# Shaping a minibinder against a GNAT family acetyltransferase

The target was an N-acetylglutamate synthase-like GNAT family acetyltransferase from Bacteroidota, or possibly one domain of it.

Target sequence: MVKHNCIGIRRYVAHDKLQLIMTLELLVPAFFAPEEVDDFAAYLDQETEDYFVAELKGKVIGAGGINYGLDGETGIISWDFVHPDYRGHGVGSALLSHRLHILQATKGIRTVTVRTSQMAYQFYERHGFCLREIQKDFWSEGYDMYFMTLDL

Starting binder, 77 residues: MELSKKERVKEIRRKRKLAQKLYIIGKPLQKRLYKLQAEKAAGANHDEEIALLIAIIEEIAAFGNKYPAPGVELPPQ

Predicted complex (target, then binder):
């Protein structure tokens, strides 16, 4: 249940923004296109619905959220990332499991979707998501969109 | 003539940003639709407004599905 060096998951607050932007920048260009840093900043300012951060000993080490589709039936996994120095600690799985639990308890939600890249889709596949569509160079040149779904 | 790869990426980004703006507008419309549907189940007649809201929301959703919202990435183990 409780892990030593416990990863805590809590809601995002505005004071987290700078740390999260700096963390995302460490993942450029390996996992995110450079242009996506500004997209994320705009997301944090205008588009969050349920956004969460992962903490370890007071340090923010990852984030991810949920947006809700206009059809009323779709949960959307949004803006997931983990600080590169904290990979291999189960941070991504903890963030995803937290949100899948919320979505499973949310009336009317039947499908969870994620739009990720060729660099990360296997993580979601290991958590039961199925690949439905690929669009090459969608996020930027060299960054393909992998659309994946999980039926609840 | 086809757009260059760089031009196509820029156009996709422009449309993604438009879809994001429309998504924000769509949320209050969705809330009103749900309210009217609940009132209809209780006997009120909102058929014309419900039909119009559904059509508007479906167009916003279709555009957003074509130009999806924010990129998602997790570093794996």
């Amino acid at each position: 249940m409780v892990k030593h060096n416990c990863i805590g998951i809590r809601r995002y607050v505005a004071h987290d923004k700078l740390q999260l932007i700096m963390t995302l920048e460490l993942l450029v260009p390996a996992f995110f296109a450079p242009e996506e840093v500004d997209d994320f900043a705009a997301y944090l300012d205008q588009e969050t619905e349920d956004y969460f951060v992962a903490e370890l000993k007071g340090k923010v080490i990852g984030a991810g959220g949920i947006n809700y589709g206009l059809d009323g039936e779709t949960g959307i996994i949004s803006w997931d990332f983990v600080h590169p120095d904290y990979r291999g600690h189960g941070v991504g799985s903890a963030l995803l499991s937290h949100r899948l639990h919320i979505l499973q308890a949310t009336k009317g939600i039947r499908t969870v979707t994620v739009r990720t890249s060729q660099m990360a889709y296997q993580f979601y596949e290991r958590h039961g998501f199925c690949l439905r569509e690929i669009q090459k160079d969608f996020w930027s040149e060299g960054y393909d969109m992998y659309f994946m779904t999980l039926d609840l | 003539m086809e757009l260059s790869k760089k031009e196509r990426v820029k156009e996709i980004r422009r449309k993604r940003k438009l879809a994001q703006k429309l998504y924000i507008i769509g949320k209050p419309l969705q809330k009103r639709l749900y309210k009217l549907q609940a009132e209809k189940a209780a006997g009120a007649n909102h058929d014309e407004e419900i039909a119009l809201l559904i059509a508007i929301i479906e167009e916003i959703a279709a555009f957003g599905n074509k130009y999806p919202a924010p990129g998602v990435e997790l570093p794996p183990q």

The target's site included acidic residues such as Asp39, Glu47 and Glu49, a loop bearing Leu70, the aromatic pair Phe138 and Trp139, and a region lined by Trp79, Asp80, Phe81, Phe123 and Tyr124. The binder met it mainly with its first helix and its tail, a C-terminal loop.

The structures and verdicts here all came from computation, and no affinity was measured. Each mutant was built from and compared with the template, the best design up to that point. Substituted residues were always the binder's.

## The first helix and the tail

The first mutant combined Lys5 to Gln and Arg16 to Tyr in the first helix, Ile60 to Met in the second, and Glu73 to Leu in the tail. It ranked worse than the template. Salt bridges from positions 5 and 16 to target Asp137 and Asp39 disappeared, Met60 only grazed target Leu70, and Leu73 lost a backbone hydrogen bond to target Asp80 while making one to Thr116. No single substitution could be blamed.

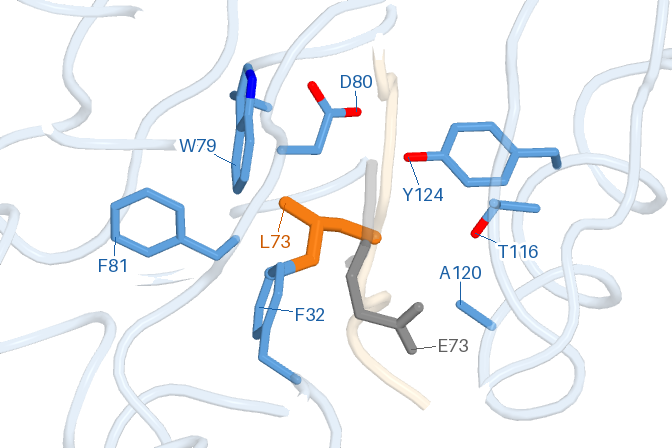
Glu73 to Leu near target Phe32, Asp80 and Thr116, with the old side chain gray, the new one orange and target residues blue. Throughout, dashed lines are the polar contacts of just the one model drawn; some don't hold up in repeat predictions, and the text doesn't count them.

Val72 to Phe, in the tail, was predicted to be tolerated. Valine had lain against target Ile77, Ser78, Asp80 and Val114, pairing its backbone with Arg115. The ring settled instead among target Phe32, Glu36, Thr116, Ser117 and Trp139, apparently an even trade.

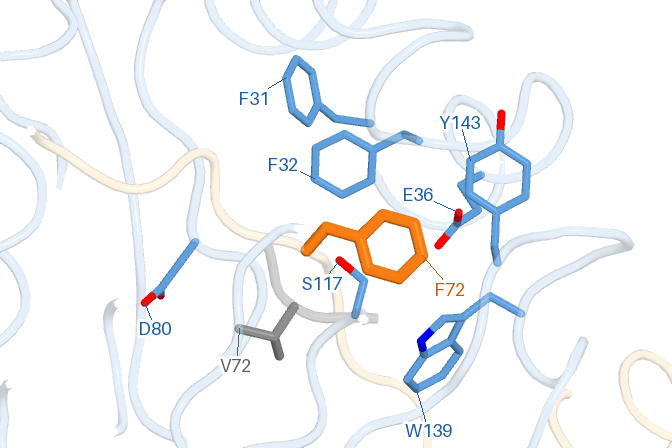
Val72 to Phe, with target Phe32, Glu36 and Trp139.

Leu74 to Ile scored about level with the template. Leucine had packed against target Asp80, Phe81, Phe123 and Tyr124, whereas isoleucine made only light contacts. The contacts did not explain why the looser fit cost so little.

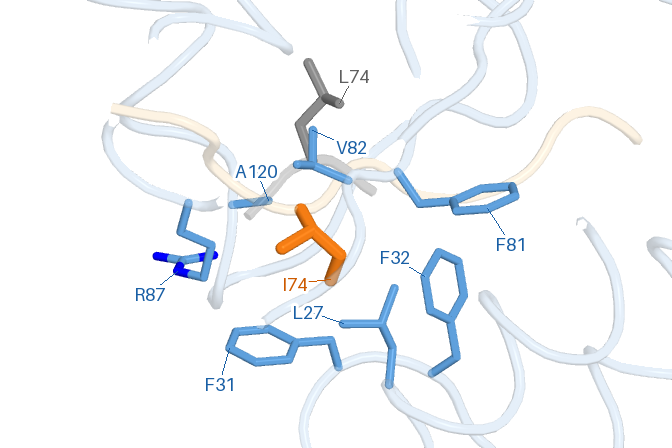
Leu74 to Ile beside target Phe81, Val82 and Ala120.

## Along the first helix

Arg16 to Leu was predicted to diminish binding. Arginine had formed a salt bridge with target Asp39 and rested against Phe138 and Trp139, while leucine kept only the Phe138 contact. Arginine probably suited this spot because its long, charged side chain can both cover aromatic rings and reach polar partners.

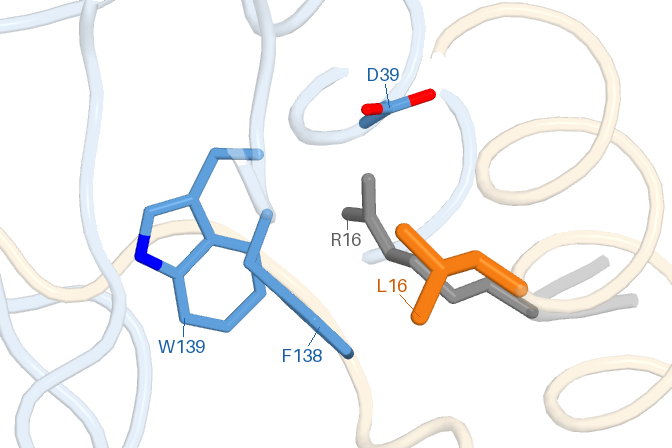
Arg16 to Leu, with target Asp39, Phe138 and Trp139.

Gln30 to Trp scored far below the template. Glutamine had hydrogen-bonded to the backbone of target Gly69 and Leu70. Tryptophan leaned on target Leu70, Asp71 and Gly72 without those bonds, and binder Val72 lost its contact with target Val114. A bulky ring seemed a poor replacement for an amide beside exposed backbone.

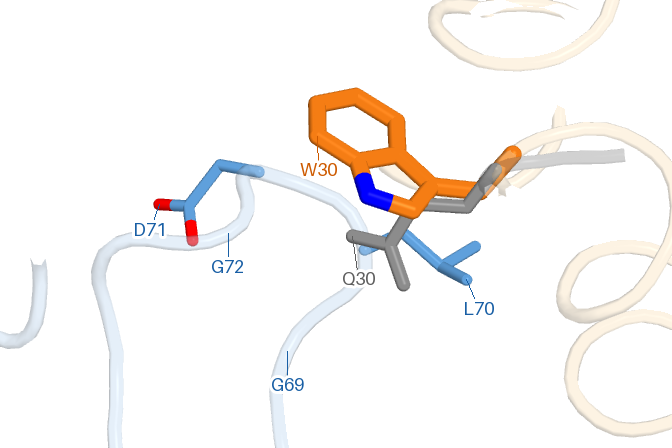
Gln30 to Trp at the target loop from Gly69 to Gly72.

Gln20 to Asp left the ranking essentially unchanged. Both side chains lay against target Glu47, although aspartate brought a like charge close to it. The contacts gave no reason why the expected repulsion mattered so little.

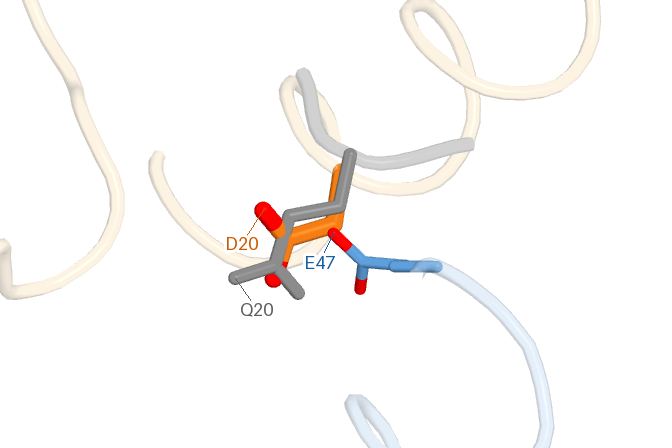
Gln20 to Asp next to target Glu47.

## The tail around target Asp80

Glu73 to Ala was predicted to boost binding, and this mutant became the template. Glutamate had packed against target Phe31 and Phe32 and paired its backbone with Asp80. Alanine lightly touched target Trp79, Asp80, Arg115 to Ser117 and Tyr124, while binder Gln77 gained contact with target Phe123. Removing a sizeable acidic side chain near target Asp80 may have let the tail settle more comfortably.

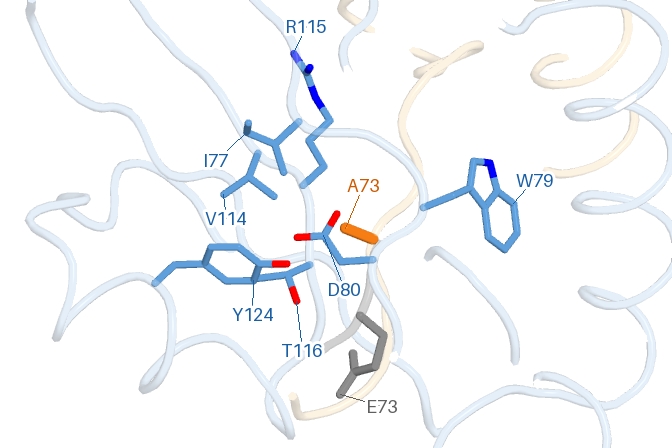
Glu73 to Ala among target Trp79, Asp80, Arg115 and Tyr124.

Lys66 to Met, at the end of the second helix, came with Gly71 to Leu, Ala73 to Thr and Leu74 to Lys in the tail. Together they were predicted to be damaging. Met66 had no stable partner, and binder Lys5 lost its packing against target Asp137. Yet Leu71 reached target Tyr43 and Ile76, Thr73 hydrogen-bonded to target Trp79, Arg115 and Thr116, and Lys74 formed a salt bridge with target Glu36. These richer contacts did not account for the decline.

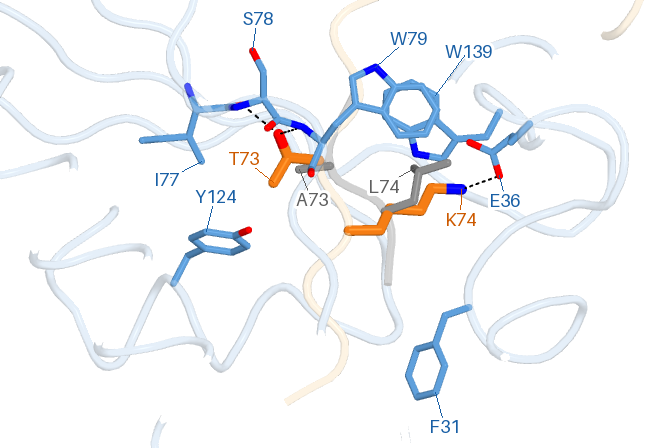
Leu74 to Lys and Ala73 to Thr, with target Glu36, Ser78, Trp79 and Trp139.

A mutant with Ile57 to Val in the second helix, plus Ala73 to Gln, Pro76 to Ile and Gln77 to Arg in the tail, was expected to be a weaker binder. Gln73 paired its backbone with target Asp80, but Val57 loosened on target Leu70, Ile76 gave up proline's contact with target Phe31, and Arg77 left target Phe123. Any of these changes could have contributed.

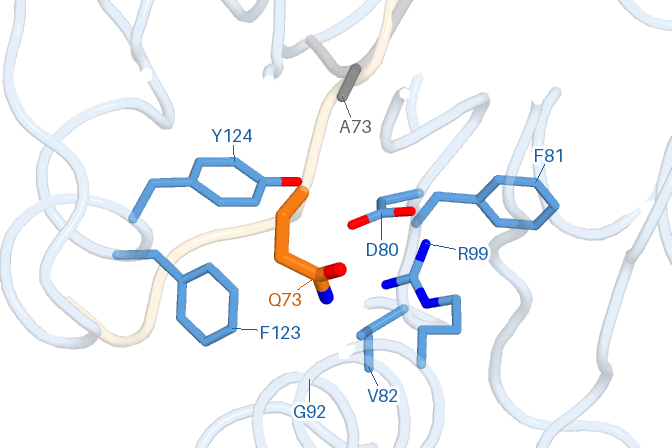
Ala73 to Gln near target Asp80, Phe123 and Tyr124, with the old binder superimposed on the new pose.

## Binder Arg13 and the tip of the tail

Arg13 to Gly, in the first helix, ranked worse. Arginine had touched target Glu35 and formed a salt bridge with Asp39, whereas glycine made no lasting contact. Losing a positive charge beside this acidic surface was one plausible cause, and glycine's tendency to destabilize helices was another.

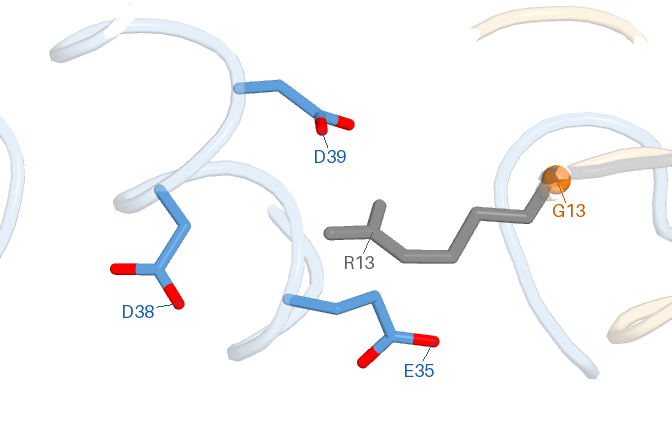
Arg13 to Gly opposite target Glu35, Asp38 and Asp39.

With Pro75 to Phe, the design scored much as the template did. The ring kept proline's contacts with target Asp80 and Phe81 and exchanged Phe31 for Val82 and Gly92. Elsewhere, binder Arg8 lost its salt bridge to target Asp137, so gains and losses may have balanced.

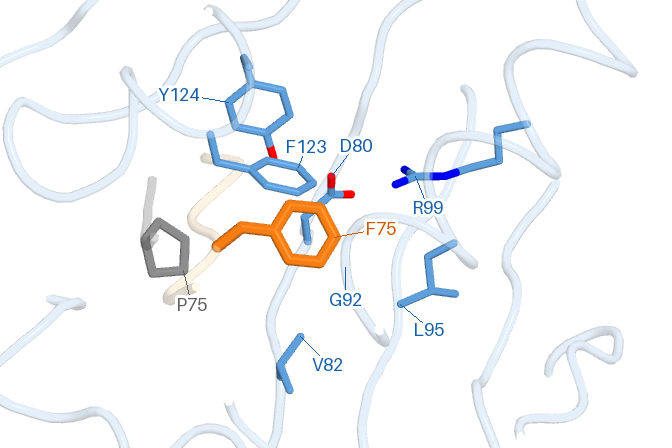
Pro75 to Phe near target Asp80, Val82 and Gly92, with the old binder superimposed on the new pose.

Gln77 to Asp, at the binder's last residue, was predicted to be tolerated. Aspartate stayed against target Phe123 and added hydrogen bonds to Ser93 and the backbone of Gly88. Such bonds at a presumably mobile chain end may have been worth little.

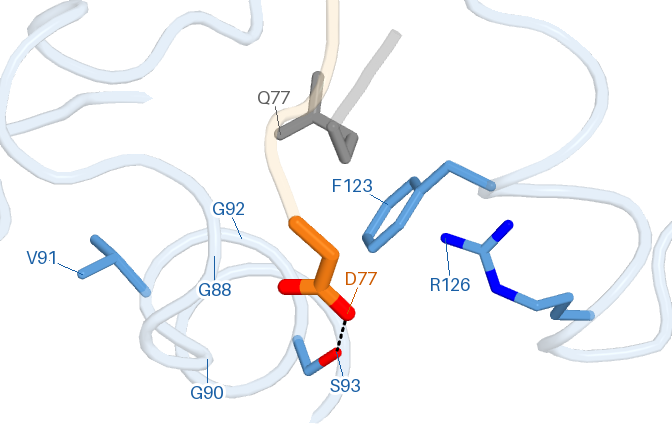
Gln77 to Asp near target Gly88, Ser93 and Phe123, with the old binder superimposed on the new pose.

## Across the acidic and aromatic surfaces

Gln20 to Arg in the first helix, with Pro68 to Tyr, Leu74 to Val and Pro75 to Phe in the tail, was predicted to be advantageous. All four were carried into the new template. Arg20 formed salt bridges with target Asp39 and Glu47, although binder Lys17 lost its bridge to Asp39. Binder Tyr68 packed against target Ile76, and Val74 paired its backbone with target Asp80 while touching Phe31, Phe32 and Ala120.

Binder Phe75 now also reached target Leu95, Phe123 and Tyr124, and binder Arg16 gained a hydrogen bond to the backbone of target Phe138. Both the charge pairing and the hydrophobic fit made chemical sense, but the credit belonged to the combination, since Phe75 alone had been neutral.

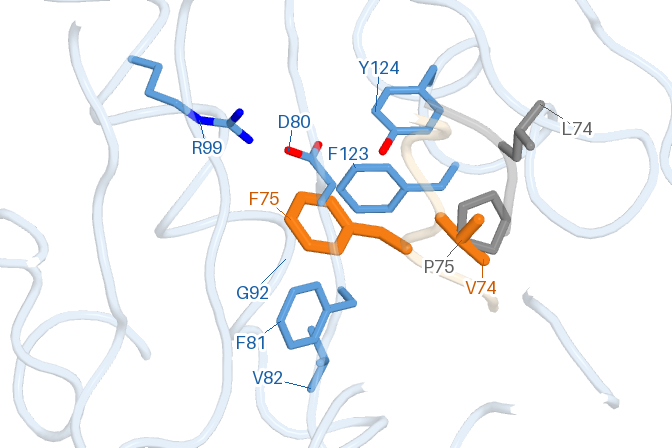
Pro75 to Phe and Leu74 to Val near target Asp80, Phe81, Phe123 and Tyr124, with the old binder superimposed on the new pose.

Arg8 to Leu, Arg13 to Gln and Tyr23 to Phe in the first helix, together with Tyr68 to Gln in the tail, ranked far worse. Both arginines had made only faint contacts, and Phe23 still packed against target Leu70. Gln68 left target Ile76 for Arg115, Phe138 and Trp139, while binder Arg16 and Ala69 lost interactions with target Phe138. This rearrangement, or the reduced positive charge facing an acidic target, could have been responsible.

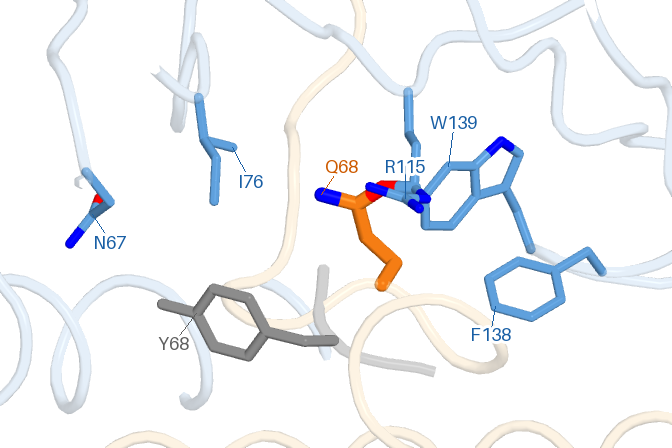
Tyr68 to Gln, with target Ile76, Arg115, Phe138 and Trp139.

Tyr23 to His made no appreciable difference to the ranking. Histidine preserved the packing against target Leu70 and added a hydrogen bond to Glu49, while binder Ile24 lost contact with target Glu47. Either ring seemed adequate for covering the leucine.

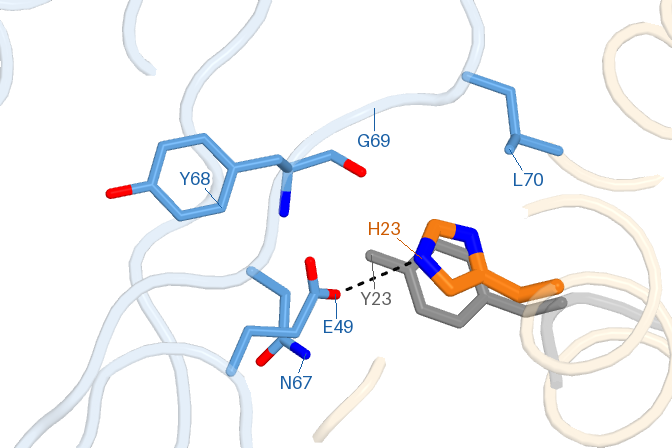
Tyr23 to His beside target Glu49 and Leu70.

The next mutant joined Arg16 to Tyr and Ile24 to Tyr in the first helix with Tyr68 to Asp and Phe75 to Ile in the tail. It was expected to be a much weaker binder. Tyr24 gained a hydrogen bond to the backbone of target Glu47, but Tyr16 lost arginine's bonds to the backbone of target Phe138 and Trp139. Asp68 left target Ile76, and Ile75 retained only target Gly92 and Phe123. The result agreed with the earlier cost of replacing Arg16, without isolating it.

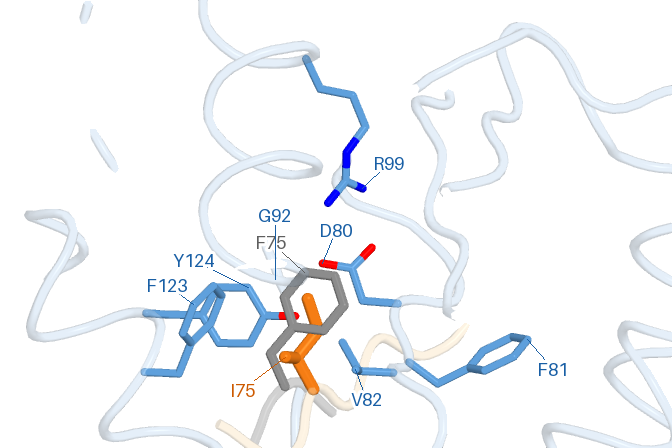
Phe75 to Ile among target Phe81, Gly92, Phe123 and Tyr124.

Lys5 to Glu, near the start of the first helix, ranked about the same as the template. It removed a salt bridge to target Glu141 and put a like charge near Asp137. Binder Tyr23 and Lys27 gained packing against target Gly69 and Glu49. The charge at this end of the helix appeared to matter little.

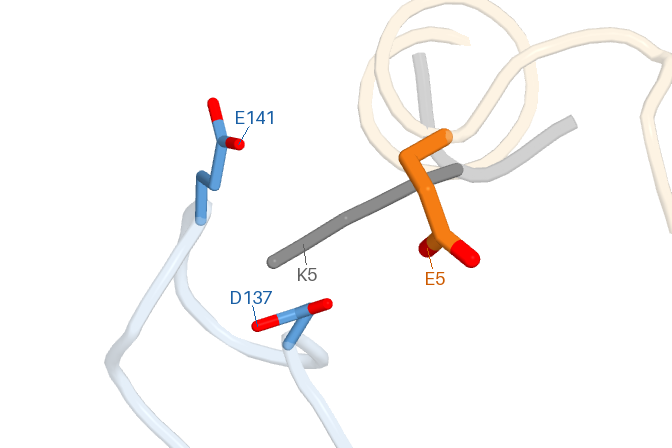
Lys5 to Glu near target Asp137 and Glu141.

## The whole interface

The best design carried Gln20 to Arg, Pro68 to Tyr, Glu73 to Ala, Leu74 to Val and Pro75 to Phe. It ranked far better than the starting binder, and its interface was predicted with confidence.

Final binder: MELSKKERVKEIRRKRKLARKLYIIGKPLQKRLYKLQAEKAAGANHDEEIALLIAIIEEIAAFGNKYYAPGVAVFPQ

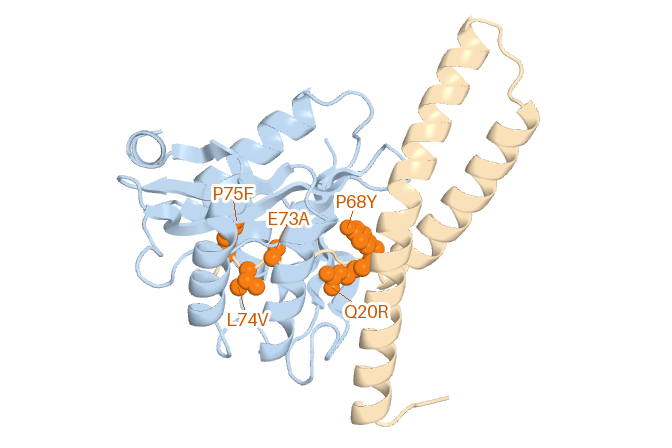
The final complex, with the target pale blue, the binder pale orange and side chains that differ from the start as orange spheres.

Along the first helix, the predictions favored arginine at binder position 16, against target Phe138 and Trp139, and glutamine at 30, beside the backbone of target Leu70. They preferred arginine to glycine at 13 and accepted tyrosine or histidine at 23. Arg20, between target Asp39 and Glu47, was supported only as part of a combination.

In the tail, the predictions favored a small, uncharged alanine at 73, where the binder's backbone bonded to target Arg115 and Thr116. As a group with Arg20, they also favored tyrosine at 68 against target Ile76, valine at 74 against target Phe31 and Phe32, and phenylalanine at 75 among target Phe81, Leu95, Phe123 and Tyr124.

Binder positions 5, 72 and 77 each tolerated a markedly different side chain. The clearest things to avoid, according to the predictions, were a bulky ring at 30, leucine at 16, glycine at 13 and glutamate at 73.